A helical minibinder for a bacterial DUF433 domain-containing protein: single substitutions at the interface

The binding site poses a mixed chemical problem. Exposed aromatic rings and a few aliphatic side chains call for greasy contact, yet arginines and lysines crowd around them. A binder must cover the rings without leaving its own positive charges against the target's, and must also satisfy polar backbone groups where helices meet loops. The target is a DUF433 domain-containing protein from bacteria, and the binder is a 74-residue helical minibinder. All structures and outcomes below come from a prediction model; no assay has measured them.

Target sequence: MTARIIDRGRGPEIEGTRITVYDVVDYWRKGWQHDQIAGLFRLPPDDVQEAIRYIEQHHDEVMAEYQKILDRHRSYEYPADVKERLRRNREKFQARLAELQAT

Starting binder sequence: SSLEEILEEVGITDEEQIKDIAKEQAIEKVKAAKNIKDKKLREKVMNKAIEIIRKVLEGKYSSKELLKLYDSIP

Predicted structure:
């Protein structure tokens, strides 16, 4: 029997687990398939498919709340000079990775 | 070039940034693994990459340990 998507105060979650639809969005938005996401969370693939159906049926509401969650993570932030250093580091890394892939 | 070598070359030493990069690269590895034609190799790569993501989420592993695991992906 496929789990329901219920809300017990943490937002929509897979019944019987601690996995919210927002946890699923982290990977779904990166193009992962339901079976890969299921493997990560050690959940039945059908239960993850149900979460994805919920995300698709409630897309704008889910993505708006997901963005708020991301913003709250970012508000736990380093001082501005540290943030800039980390940003520059990321740019250097991506540039070097692109060079290596270009042969 | 291994992920560890690239990070050293660029000069990235921040522990948490290294862990974030390892997780992001593992996420991309799972997506890219779909293009591997050999099923046995595809599953091995995908399972190892997922293991790394899971270990980052657990928060019990050093950046050095995570990089070693990442660079061991076939």
């Amino acid at each position: 029997m496929t789990a329901r998507i219920i809300d017990r105060g943490r937002g929509p979650e897979i019944e019987g687990t601690r996995i919210t639809v927002y946890d699923v969005v982290d990977y779904w938005r990166k193009g992962w398939q339901h079976d890969q996401i299921a493997g990560l969370f050690r959940l039945p693939p059908d239960d993850v498919q149900e979460a994805i159906r919920y995300i698709e049926q409630h897309h704008d509401e889910v993505m708006a709340e997901y963005q708020k969650i991301l913003d709250r993570h970012r508000s736990y932030e380093y001082p501005a000079d540290v943030k800039e250093r980390l940003r520059r580091n990321r740019e250097k890394f991506q540039a070097r990775l692109a060079e290596l892939q270009a042969t | 070039s291994s992920l560890e070598e690239i990070l050293e070359e660029v000069g990235i030493t921040d522990e948490e940034q290294i862990k974030d990069i390892a997780k992001e690269q593992a996420i991309e590895k799972v997506k890219a693994a779909k293009n591997i034609k050999d099923k046995k190799l595809r599953e091995k790569v995908m399972n190892k990459a997922i293991e790394i993501i899971r270990k980052v989420l657990e928060g019990k592993y050093s950046s050095k340990e995570l990089l070693k695991l990442y660079d061991s992906i076939p």

In the starting model, binder helix 1 places Leu3, Ile6, Leu7 and Val10 against target Phe93, while binder Glu9 forms a salt bridge with target Arg96. Helix 2 runs past target Arg90 and Phe93 towards Trp32, which binder Ile27 and Val30 cover. Helix 3 brings binder Ile50, Ile53 and Arg54 to the target's Leu40 region. This starting binder is the first template. Each design below carries one substitution and is compared with the template of that moment.

1. Design 1 carries I21F. Binder Ile21, on helix 2, lies against target Arg90 and Phe93. The design is inferior to the template by the score, so Ile21 stays. Phe21 still meets both Arg90 and Phe93, but elsewhere binder Asp14 loses its contact with target Leu86, and binder Gln17 loses its hydrogen bond to the Leu86 backbone. The larger ring may crowd the interface and disturb these neighbors.

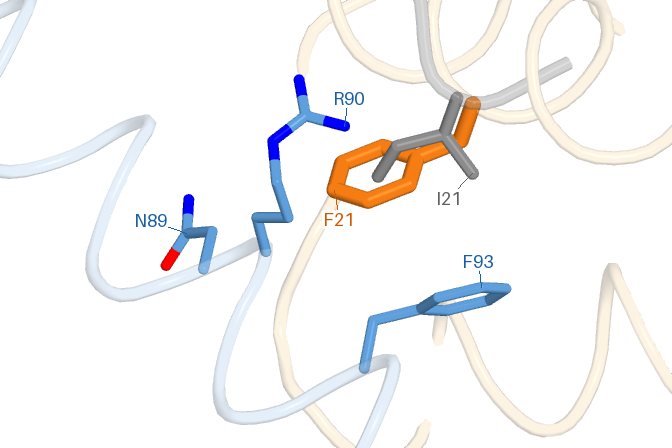
Close-up of I21F, with the old side chain in gray, the new one in orange and target residues Asn89, Arg90 and Phe93 in blue. Throughout, dashed lines are the polar contacts of just the one model drawn; a bond that most other predictions lack is treated as absent in the text.

2. Design 2 carries L3M. Binder Leu3, near the start of helix 1, rests on target Phe93. By the score, the design and the template are practically level, and the template is kept. Met3 holds the contact with Phe93, although binder Val10 no longer touches Arg96 and binder Asp14 no longer touches Leu86. Methionine is also uncharged and hydrophobic, which probably explains why it can stand in for leucine beside the ring.

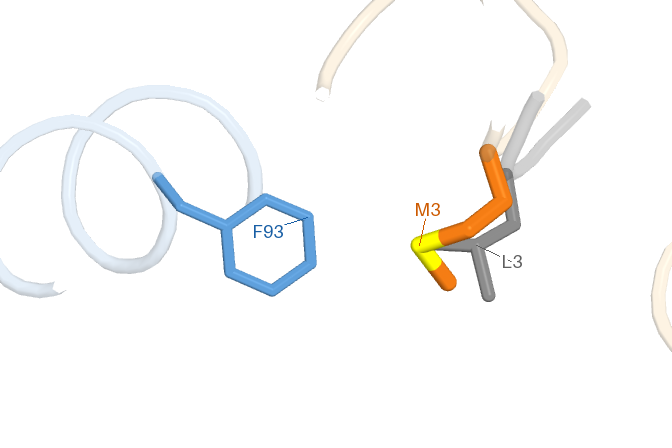
Close-up of L3M, showing target residue Phe93.

3. Design 3 carries R54N. On helix 3, the side chain of binder Arg54 hydrogen-bonds to the backbone of target Gly39 and Leu40. It also lies along Leu40 and Arg42, despite sharing Arg42's positive charge. In silico, the design underperforms the template by a wide margin, and Arg54 is retained. The model gives no reliable placement for the variant, so its new contacts cannot be read. Asparagine is polar but much shorter, and may not reach the backbone groups that arginine serves.

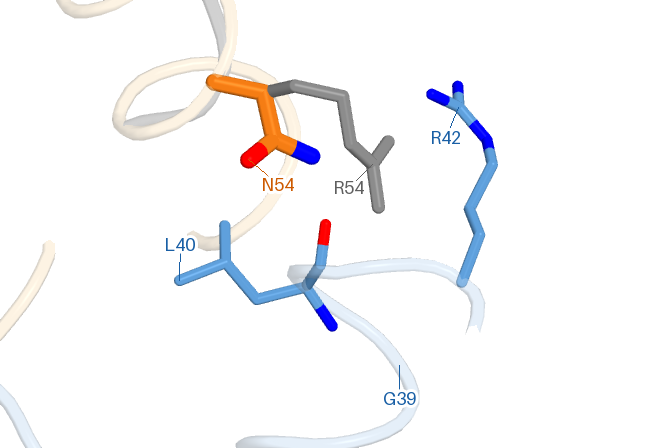
Close-up of R54N, with the variant laid onto the earlier design's pose and target residues Gly39, Leu40 and Arg42 shown.

4. Design 4 carries I53R. Binder Ile53, next to Arg54 on helix 3, fits against target Tyr27, Trp32 and Leu40. The design is expected to be a much weaker binder than the template, which stands. Here too, the predicted arrangement is too uncertain to yield contacts. The likely problem is a long, charged side chain where the site offers mainly aromatic and aliphatic surface.

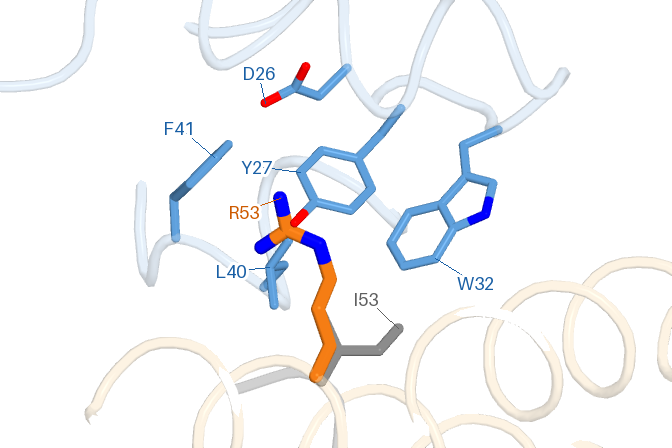
Close-up of I53R, with the variant laid onto the earlier design's pose and target residues Asp26, Tyr27, Trp32, Leu40 and Phe41 shown.

5. Design 5 carries I12Y. Binder Ile12 sits in the loop between helices 1 and 2, touching target Asn89 and Phe93. The score barely separates this design from the template, and Ile12 remains. Tyr12 keeps Asn89, gives up Phe93 and hydrogen-bonds to the backbone of Arg90. Binder Val10 gains Asn89 and binder Leu57 gains Leu40, but Val10 loses Arg96, and both Asp14 and Gln17 lose their links to Leu86. The new polar bond and contacts may simply offset those losses.

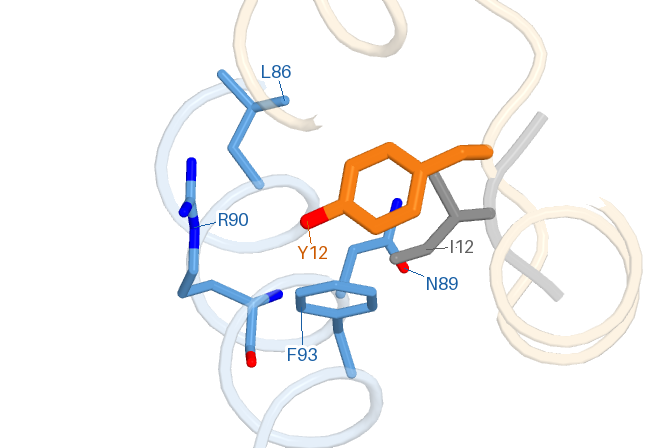
Close-up of I12Y, showing target residues Leu86, Asn89, Arg90 and Phe93.

6. Design 6 carries D14V. Binder Asp14 belongs to the same loop, just ahead of helix 2, and touches target Leu86. The design is far inferior to the template by the score, and Asp14 is kept. No trustworthy pose emerges for Val14. Losing the Leu86 contact is a poor explanation, because designs 1, 2 and 5 lose it without so large a drop. A negative charge near the start of a helix often steadies it, so valine may instead unsettle the binder itself.

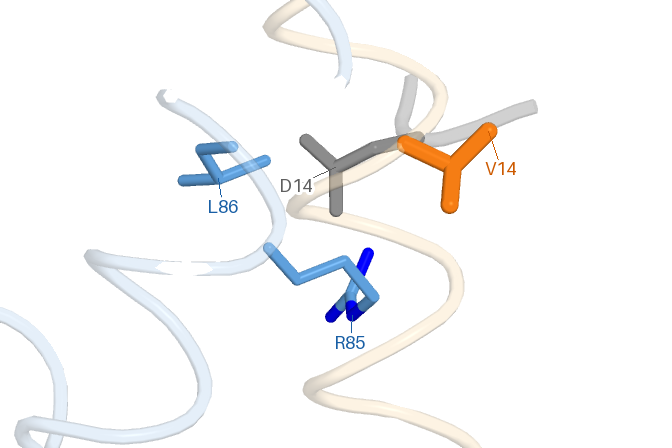
Close-up of D14V, with the variant laid onto the earlier design's pose and target residues Arg85 and Leu86 shown.

7. Design 7 carries R54M, returning to the helix 3 arginine that hydrogen-bonds to the backbone of target Gly39 and Leu40 and lies near Arg42. The template outperforms this design in silico by a large margin, so the arginine stays. The model does not commit to a binding arrangement for Met54. Methionine removes the like charge beside Arg42, but it also lacks arginine's hydrogen-bonding groups, and that loss probably matters more.

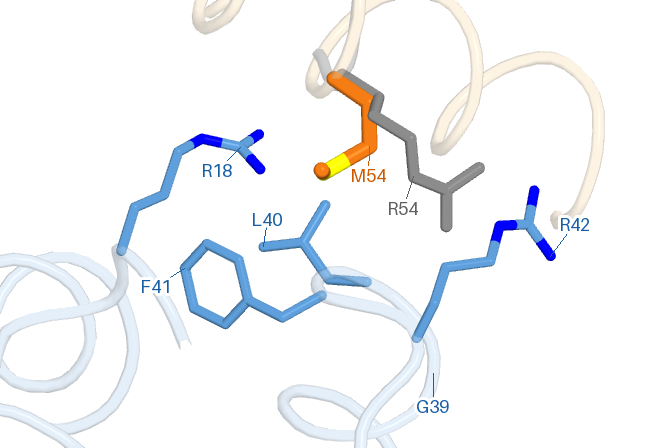
Close-up of R54M, showing target residues Arg18, Gly39, Leu40, Phe41 and Arg42.

8. Design 8 carries R54Y, at the same position and with the same backbone bonds and Leu40 and Arg42 contacts at stake. It is expected to bind much more weakly than the template, which is unchanged. The pose is again unreliable. Tyrosine has a hydroxyl group, but its rigid ring is a poor copy of arginine's long, flexible, multiply hydrogen-bonding side chain.

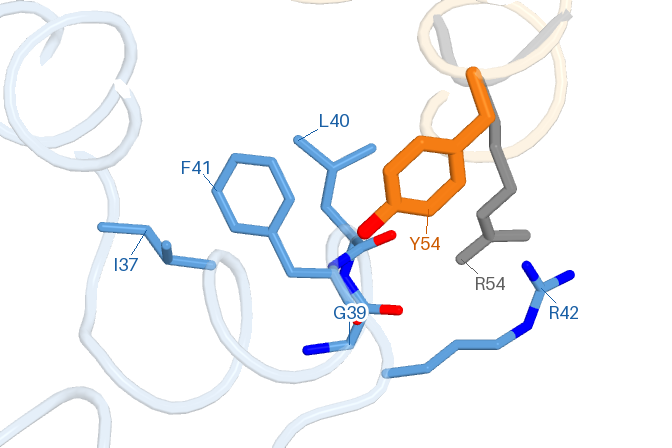
Close-up of R54Y, with the variant laid onto the earlier design's pose and target residues Ile37, Gly39, Leu40, Phe41 and Arg42 shown.

9. Design 9 carries L57F. Binder Leu57, further along helix 3, only grazes target Tyr27. The design performs on a par with the template in silico, and Leu57 is retained. Phe57 reaches target Ile19, Asp23 and Phe41, while binder Ile27 loses its contacts with Tyr27 and Trp32. The larger aromatic side chain finds more surface, but the gain is probably cancelled by what Ile27 gives up.

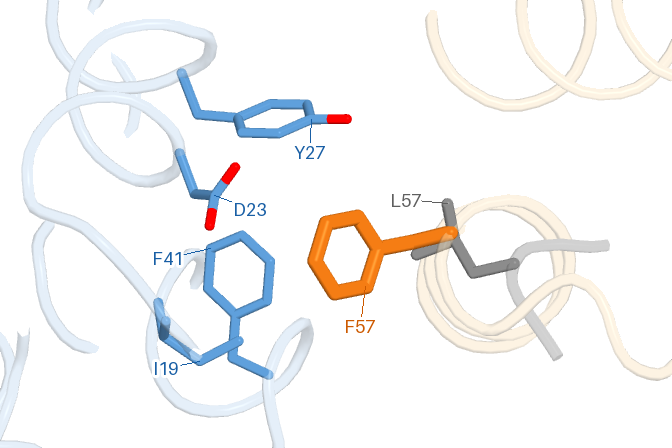
Close-up of L57F, showing target residues Ile19, Asp23, Tyr27 and Phe41.

10. Design 10 carries L3K, at the helix 1 position where leucine rests on target Phe93. By the score it is far inferior to the template, and Leu3 stays. The model offers no dependable pose for Lys3. Unlike the methionine of design 2, lysine brings a positive charge to a greasy contact in a region already rich in arginine and lysine, which is the likely difficulty.

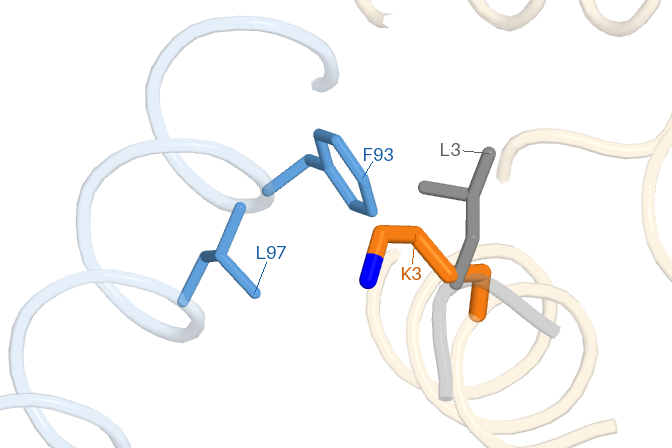
Close-up of L3K, showing target residues Phe93 and Leu97.

11. Design 11 carries K34N. Binder Lys34, towards the end of helix 2, hydrogen-bonds through its side chain to the backbone of target Gly31. The design is superior to the template by the score and becomes the new template, so Asn34 is carried forward. Asn34 now hydrogen-bonds to target Gln36, and the backbone of binder Val30 does the same. Asparagine and glutamine both carry amide groups, which pair readily, and this may favor the exchange.

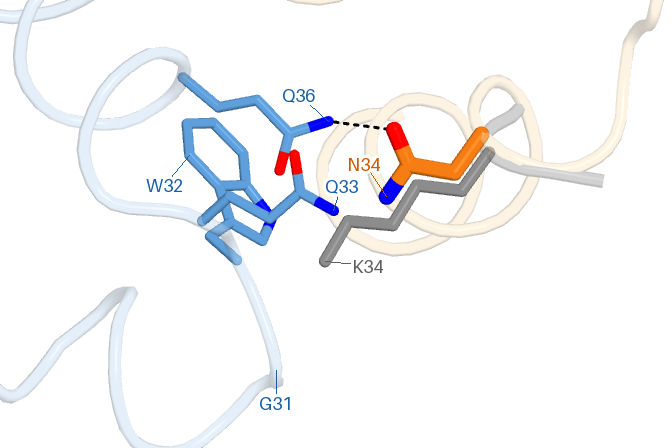
Close-up of K34N, showing target residues Gly31, Trp32, Gln33 and Gln36.

12. Design 12 adds K31A to the template with Asn34. Binder Lys31, on helix 2, makes only slight contact with target Lys30 and Trp32. The design outperforms the template in silico and replaces it, so Ala31 joins Asn34. Ala31 has the same marginal contacts as the lysine, so new contacts do not explain the gain. Removing a positive charge close to target Lys30 may ease repulsion.

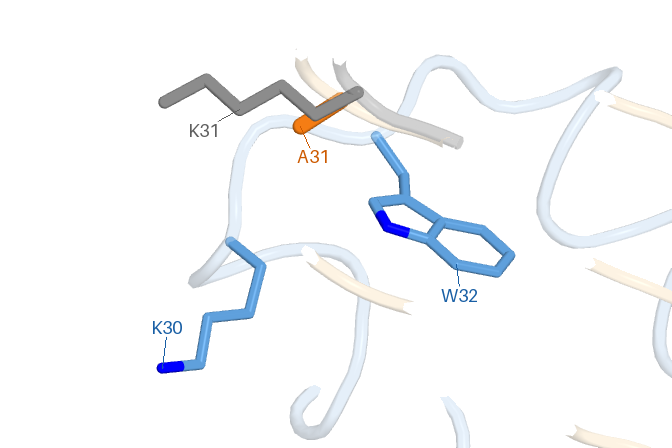
Close-up of K31A, showing target residues Lys30 and Trp32.

13. Design 13 carries S72A. Binder Ser72 lies on helix 4, near the end of the chain, and has no steady contact with the target. The score shows no meaningful difference from the template, which keeps Ser72. Ala72 makes no steady contact either, so a small change this far from the interface would be expected to matter little.

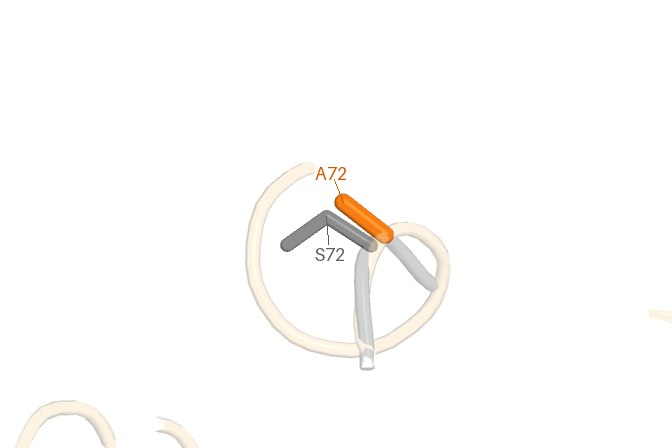
Close-up of S72A, with no target residue close enough to be drawn.

14. Design 14 carries I50M. Binder Ile50, on helix 3, sits against target Trp32 and Leu40. Predicted binding is essentially unchanged, and the template keeps Ile50. Met50 preserves both contacts and adds one with Gln36. Both side chains are hydrophobic, which suits Trp32 and Leu40, and the extra contact brings no visible advantage.

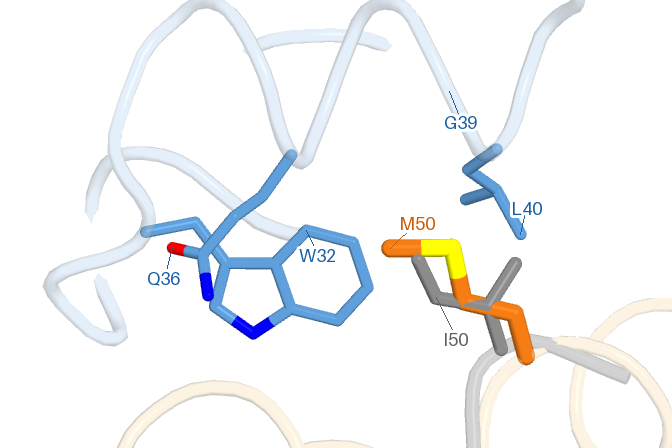
Close-up of I50M, showing target residues Trp32, Gln36, Gly39 and Leu40.

15. Design 15 carries E24S. Binder Glu24, on helix 2, forms a salt bridge with target Arg90. The design neither outperforms nor underperforms the template to any clear degree, and Glu24 remains. Ser24 hydrogen-bonds to Arg90, while binder Asp20 forms a salt bridge with the same arginine. That nearby acid may compensate for the lost charge.

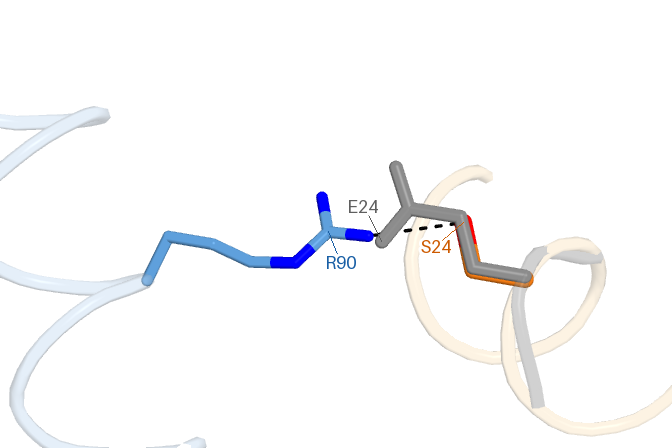
Close-up of E24S, showing target residue Arg90.

16. Design 16 carries I53T, at the helix 3 position that faces target Tyr27, Trp32 and Leu40. It is expected to be a stronger binder than the template and takes its place, so Thr53 is added to Asn34 and Ala31. Thr53 touches the same three target residues as isoleucine did. In addition, binder Ile50 now meets Gln36 and binder Leu57 meets Leu40. The smaller side chain, neutral unlike the arginine of design 4, may let these neighbors settle closer.

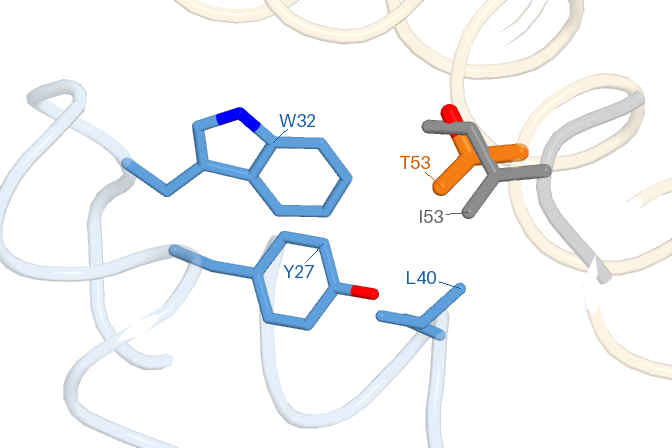
Close-up of I53T, showing target residues Tyr27, Trp32 and Leu40.

17. Design 17 carries Q17E. In the current template, binder Gln17 on helix 2 hydrogen-bonds to the Leu86 backbone and to Asn89, and lies against both residues. The score places the design level with the template, and Gln17 is kept. Glu17 forms a salt bridge with target Arg85 and keeps its bond to Asn89, but loses the one to the Leu86 backbone. Elsewhere, binder Ser1 gains Leu100, and Val10 gains Phe93 and a backbone hydrogen bond to Lys92. The added charge pairing may only balance the lost backbone bond.

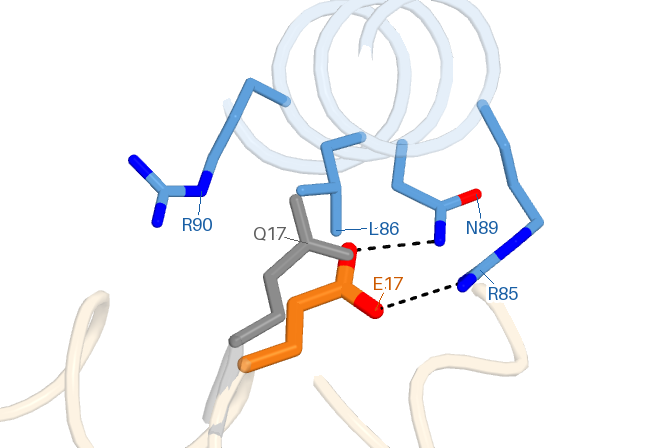
Close-up of Q17E, showing target residues Arg85, Leu86, Asn89 and Arg90.

The best design overall is therefore design 16, which combines K34N, K31A and I53T. By the score it is far superior to the starting binder, and its predicted interface is confident. Asn34 hydrogen-bonds to both Gln36 and the Gly31 backbone, Thr53 retains its three contacts, and Arg54 still bonds to the Gly39 backbone.

Final binder sequence: SSLEEILEEVGITDEEQIKDIAKEQAIEKVAAANNIKDKKLREKVMNKAIEITRKVLEGKYSSKELLKLYDSIP

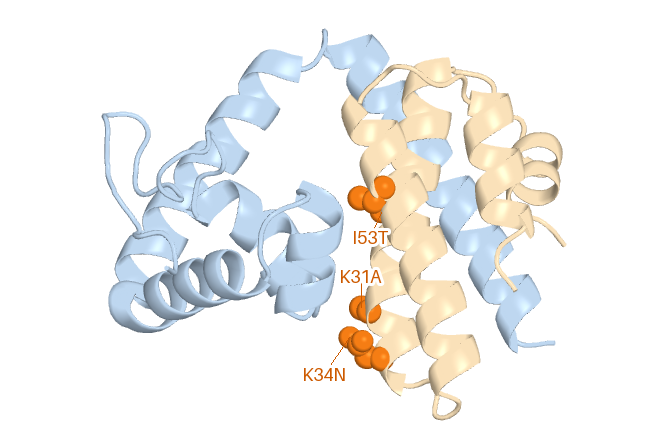
The whole final complex, with the target in pale blue, the binder in pale orange and the side chains that differ from the start as orange spheres.

What the predictions favor is a binder that treats this site as two greasy patches with polar edges. At the Phe93 patch, position 3 needs an uncharged hydrophobic side chain: leucine and methionine score alike, whereas lysine fares far worse. Position 21 prefers isoleucine to the bulkier phenylalanine. Around Tyr27, Trp32 and Leu40, position 53 favors a compact, neutral side chain, with threonine ahead of isoleucine and arginine strongly disfavored. Position 50 accepts either isoleucine or methionine.

The polar edges are more particular. Position 54 calls for arginine, since asparagine, methionine and tyrosine all fall far behind, even though Arg42 is close by. Asparagine at position 34 suits Gln36, and alanine at position 31 is better than lysine near Lys30, though only one replacement was tried at each. Aspartate at position 14 appears important for reasons the contacts do not reveal, again on the evidence of a single replacement. Positions 12, 17, 24 and 57 tolerate the changes tried.

The main thing to avoid is a positive charge placed against the hydrophobic patches or beside the target's own lysines and arginines without a clear hydrogen-bonding role. Arg54 shows that such a role can outweigh the repulsion.